Nanobody mutations against the putative DNA replication protein DnaD

The starting nanobody sits against a mostly helical face of the putative DNA replication protein DnaD, held mainly by CDR3 with help from CDR1. The effects described here are plausible but untested predictions, with structures and outcomes alike computed rather than measured.

Target sequence: MTEGKVNRSMSVIKNLIEQLNDSEEAIGFPKSLLKNYIKIGIKPNEWSLYCLIETLQKEGKEVPHQSELAEMLDMSTRNVQVMIADLKNKGLLETKVIKRENRTIYNFKPMIDMANRYEQLTS

Starting nanobody: QVQLVESGGGSVQAGGSLRLSCAASGYTGGFNAMGWFRQAPGKEREGVAALKPSGGKTYYADSVKGRFTVSLDNAKNTVYLQMNSLKPEDTALYYCAATYLIVPDPLNPEFYNYWGQGTQVTVSA

Numbering is sequential along each chain. In the binder's CDR3, L101 rests against target I40, M114 and Y118, while I102 pairs its backbone with target K39 and hydrogen-bonds to target Y118. Binder E110 and F111 cover target L121, with E110 also bonding through backbone to target R117 and F111 reaching target T122. Binder Y100 leans on target K90, and binder Y114 bonds to the backbone of target N89 and K90. From CDR1, Y27 lies over target D86 and N89, hydrogen-bonding to the aspartate. Each mutant is compared with its parent, the best design so far.

1. The first mutant changes Y to V at position 100, I to L at 102 and F to D at 111. My guess, from the model, is that this greatly weakens binding. No reliable pose emerges. Valine offers target K90 less surface than a ring, and aspartate puts charge beside the greasy target L121; either could be costly.

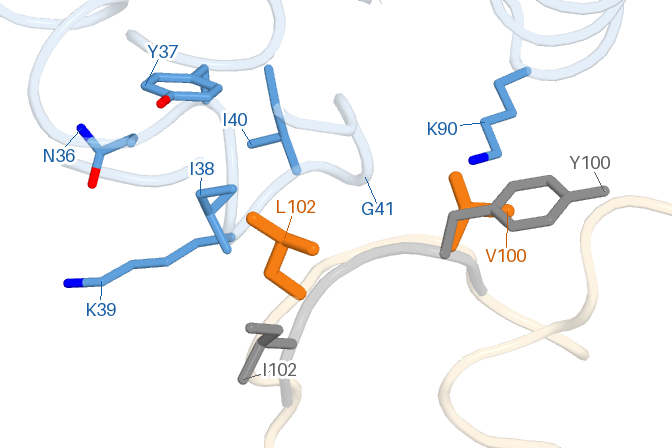
Mutations I to L at 102 and Y to V at 100 near target K39, I40 and K90, overlaid on the parent's pose, with old side chains gray, new ones orange and target residues blue. Each close-up shows one of several predicted models, with close polar atoms joined by dashes; some don't hold up in repeat predictions, and the text doesn't count them.

2. With Y to N at position 27, L to D at 101 and I to E at 102, predicted binding weakens sharply. The binder cannot be placed with confidence. A carboxylate probably suits target I40, M114 and Y118 poorly, since burying it means stripping away its water.

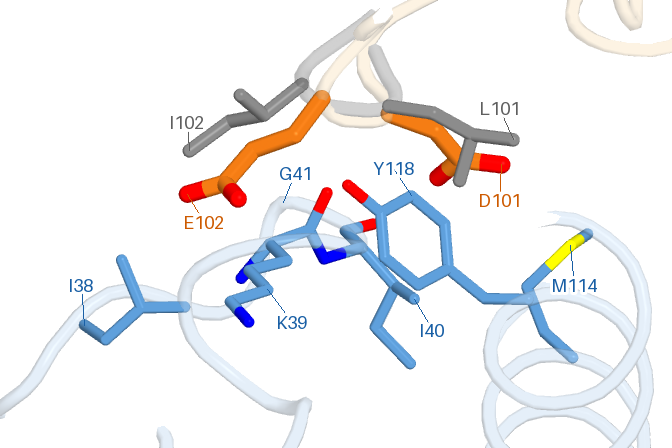
Mutations I to E at 102 and L to D at 101 near target K39, I40 and Y118, overlaid on the parent's pose.

3. Changing Y to S at position 100, L to A at 101 and I to V at 102 seems to diminish predicted affinity severely. The pose is again uncertain. All these side chains shrink, presumably leaving too little surface against target K90, K39 and the hydrophobic patch around I40.

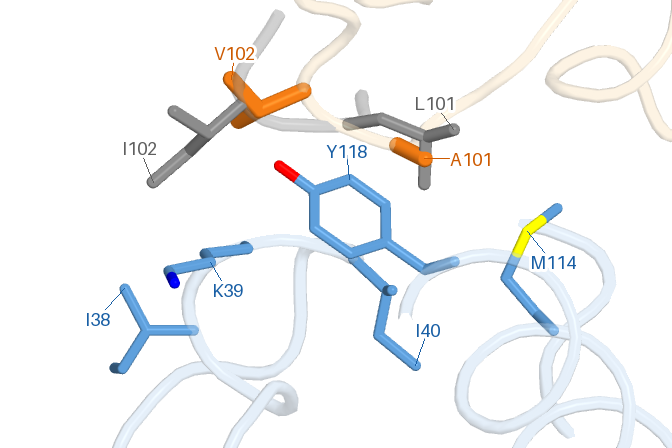
Mutations I to V at 102 and L to A at 101 beside target K39, I40 and M114.

4. Mutating L to S at position 101, N to F at 113 and Y to I at 114 is expected to render the binder far less sticky. No dependable pose remains. Serine gives up hydrophobic bulk, isoleucine lacks tyrosine's hydroxyl, and phenylalanine may crowd a spot where asparagine only grazed target M114 and R117.

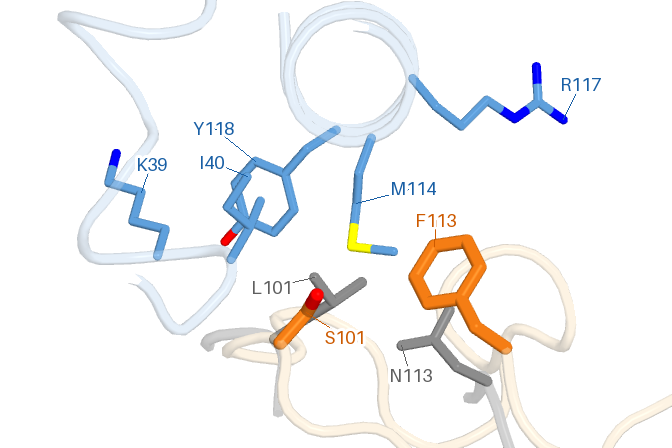
Mutations L to S at 101 and N to F at 113 beside target I40, M114 and R117.

5. Next is the mutant with I to P at position 102, P to D at 104 and E to Y at 110, whose computed binding is much weaker than the parent's. Its placement is unresolved. Proline lacks an amide hydrogen and restricts the backbone, which could spoil the pairing with target K39; tyrosine also removes an acid near target R117.

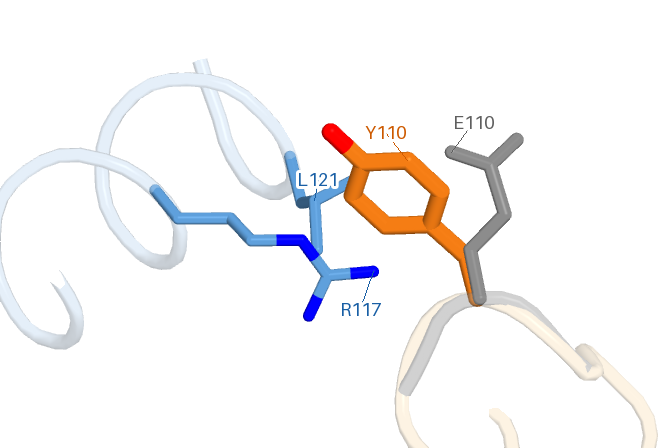
Mutation E to Y at 110 near target R117 and L121, overlaid on the parent's pose.

6. My prediction for Y to Q at position 27 with N to F at 113 is that binding weakens greatly. Without a trustworthy pose, I cannot separate losing the ring over target D86 and N89 from adding one near target M114.

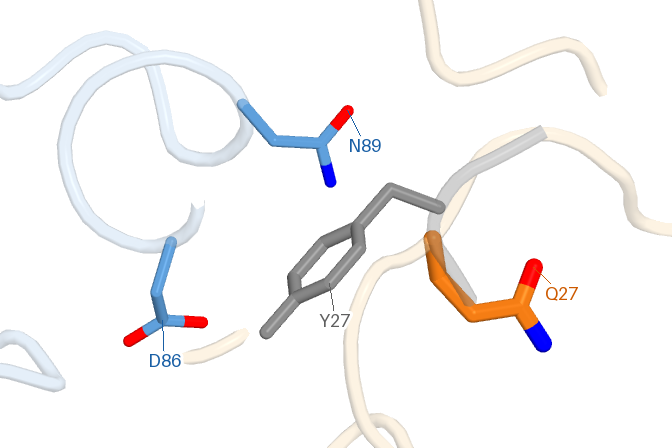
Mutation Y to Q at 27 beside target D86 and N89.

7. With Y to R at position 27 and I to G at 102, modelled binding falls steeply. Arginine could in principle pair with target D86, but no convincing pose appears. Glycine removes the side chain that lay against target K39 and may loosen the backbone bonded there.

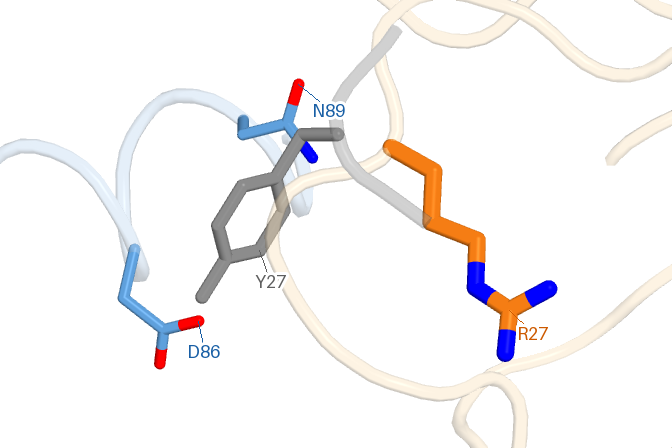
Mutation Y to R at 27 beside target D86 and N89.

8. Changing L to M at position 101, F to V at 111 and Y to M at 114 appears, in the model, to cut affinity drastically. The binder finds no settled position. The replacements are all hydrophobic, but the aromatic rings facing target L121 and K90 are gone, so shape and hydrogen bonding may matter too.

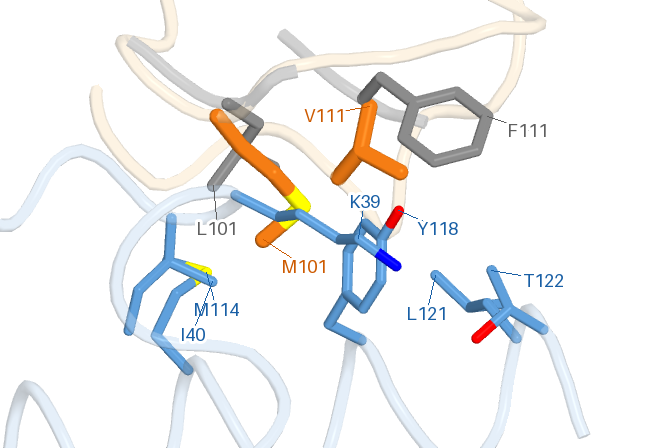
Mutations L to M at 101 and F to V at 111 beside target M114, Y118 and L121.

9. Mutating Y to I at position 27, I to M at 102 and P to D at 104 leaves the binder about as sticky as predicted for the parent. Methionine keeps isoleucine's interactions with target K39 and Y118, while aspartate makes no lasting contact. Binder I27 loses target D86, but neighboring G26 and T28 gain hydrogen bonds to target N89, perhaps compensating. The starting design remains the parent.

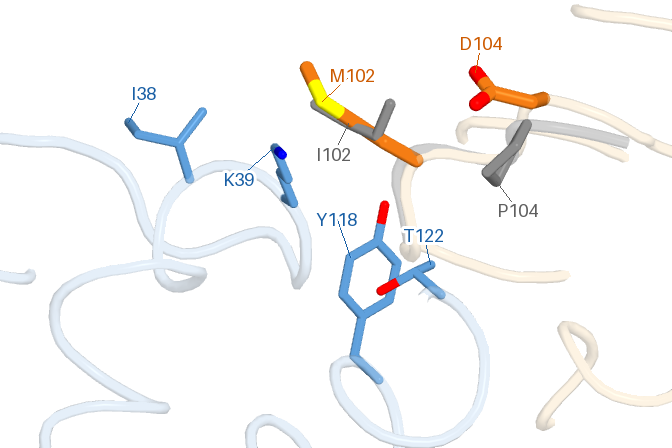
Mutations I to M at 102 and P to D at 104 beside target K39, Y118 and T122.

10. Here the mutant carries P to V at position 53 and L to M at 101, and its predicted binding is stronger than the parent's. Position 53, in CDR2, has no stable contact before or after. Methionine keeps target M114 and Y118 but loses I40, while binder E110 gains a salt bridge to target R117 and binder N113 settles against target M114. The flexible methionine may let CDR3 seat better, though valine could act indirectly. Both mutations carry forward.

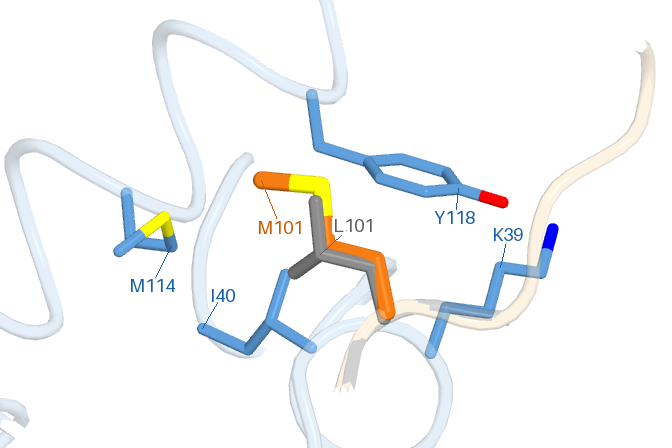
Mutation L to M at 101 beside target I40, M114 and Y118.

11. For M to F at position 101, I to W at 102 and E to M at 110, I expect weaker binding. Phenylalanine regains target I40, and tryptophan preserves the backbone bonds, so both rings seem to fit. Binder M110 still lies against target L121 but cannot form the salt bridge, and binder N113 slips off target M114. Those losses may outweigh the added surface.

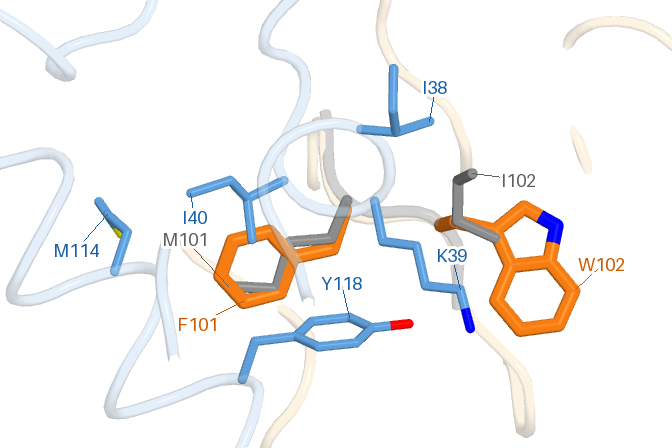
Mutations M to F at 101 and I to W at 102 beside target K39, I40 and Y118.

12. With Y to F at position 100, P to Y at 104 and F to P at 111, computed binding drops markedly. No credible pose survives. I suspect proline at 111 most, since it removes a ring that spans target Y118, L121 and T122 in the parent, though the other mutations may contribute.

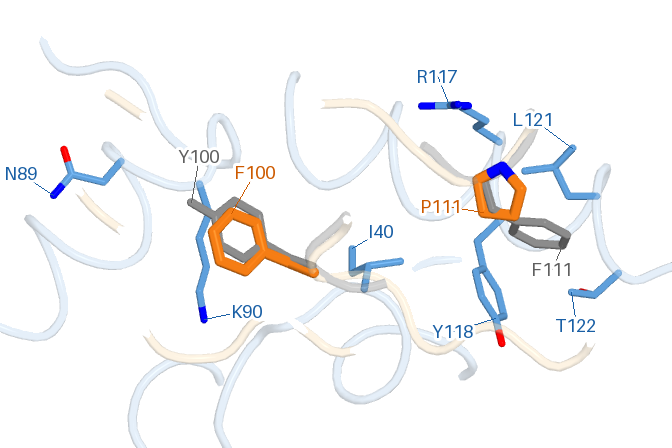
Mutations Y to F at 100 and F to P at 111 beside target K90, Y118 and L121.

13. Changing G to F at position 29, F to L at 31 and G to D at 55 seems to enhance predicted affinity. Unlike glycine, the new CDR1 phenylalanine brushes target K43, D86 and K90; positions 31 and 55 stay out of steady contact. Binder Q1, in the framework, now lies against target N89 and forms backbone hydrogen bonds with it, possibly because CDR1 has rearranged. This mutant becomes the parent.

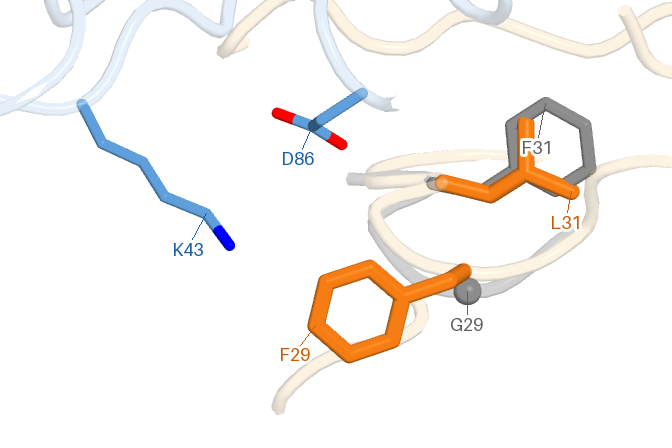
Mutations G to F at 29 and F to L at 31, with target K43 and D86.

14. Mutating F to Q at position 29, M to Q at 101 and E to Y at 110 renders the modelled binder far less sticky. The pose shifts: binder Q29 bonds to the backbone of target E59, Q101 meets target K58, and Y110 reaches target E54, K58, K109 and I112. These new contacts apparently cannot replace the hydrophobic patch around target Y118 and the salt bridge to target R117.

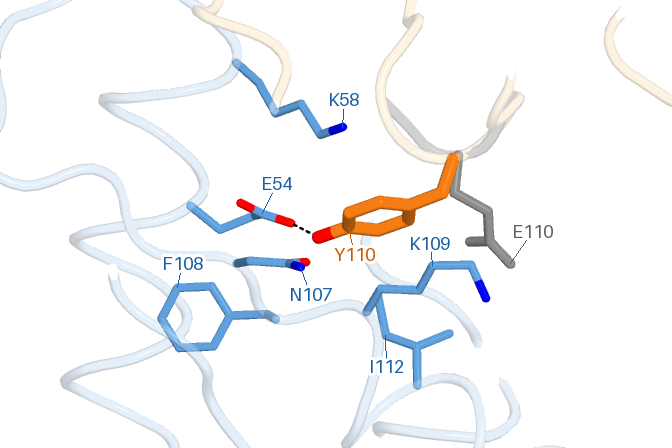
Mutation E to Y at 110 near target E54, K58 and I112, with the parent overlaid on the mutant's pose.

15. This mutant has Y to H at position 100, E to Y at 110 and N to Y at 113, and its expected binding is far below the parent's. The new rings still meet target K90, L121 and M114, respectively. However, the salt bridge disappears, binder Q1 loses part of its hold on target N89, and binder Y114 no longer bonds to target K90. Filling the same places is probably insufficient without those polar links.

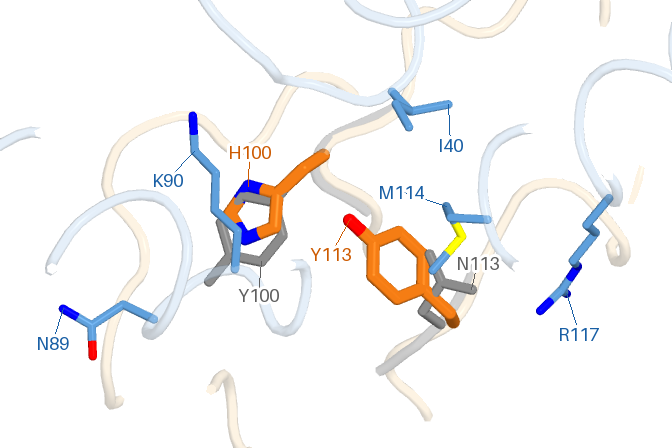
Mutations Y to H at 100 and N to Y at 113 beside target K90, M114 and R117.

16. My guess from the model is that K to S at position 57, V to P at 103 and P to T at 104 strengthen binding. Positions 57 and 103 have no persistent contact before or after, and threonine only skims target Y118 and T122, as proline did. The contacts do not explain the gain, although moving the proline might favor the bound shape of CDR3. These mutations are kept.

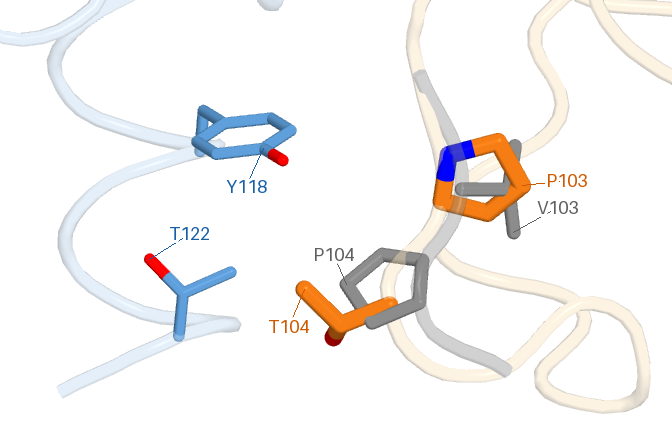
Mutations P to T at 104 and V to P at 103 near target Y118 and T122.

The best design is mutant 16, which combines the mutations of 10, 13 and 16. It has a confidently modelled interface and is predicted to bind far better than the start.

Final nanobody: QVQLVESGGGSVQAGGSLRLSCAASGYTFGLNAMGWFRQAPGKEREGVAALKVSDGSTYYADSVKGRFTVSLDNAKNTVYLQMNSLKPEDTALYYCAATYMIPTDPLNPEFYNYWGQGTQVTVSA

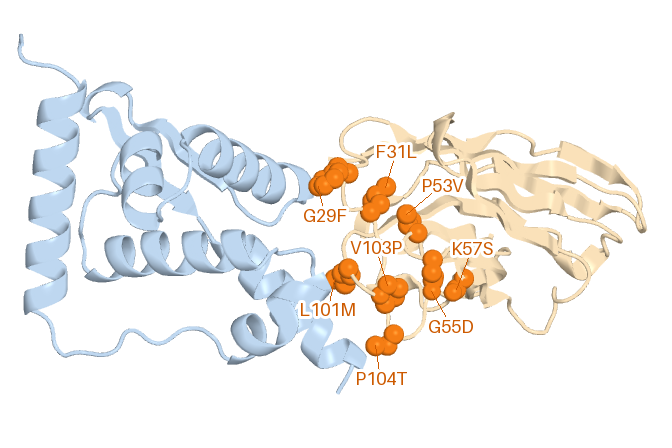
The final complex, with the target pale blue, the binder pale orange and side chains that differ from the start as orange spheres.

Because mutations always came in groups, individual preferences are inferences. The predictions favor a substantial hydrophobic side chain at binder position 101, where the final methionine contacts target I40, M114, R117 and Y118. Position 102 needs a backbone able to pair with target K39, and isoleucine, methionine and tryptophan all allow that. The predictions also favor keeping binder F111 over target Y118, L121 and T122, and binder Y100 and Y114 at target K90. Glutamate is preferred at 110, although its salt bridge is not evident in the final model. At the edge, binder Q1, Y27 and F29 engage target N89, D86 and K43, respectively. The changes to avoid appear to be small, polar or charged residues at 101, glycine or proline at 102, loss of the CDR3 aromatics, and bulky rings at 110 or 113.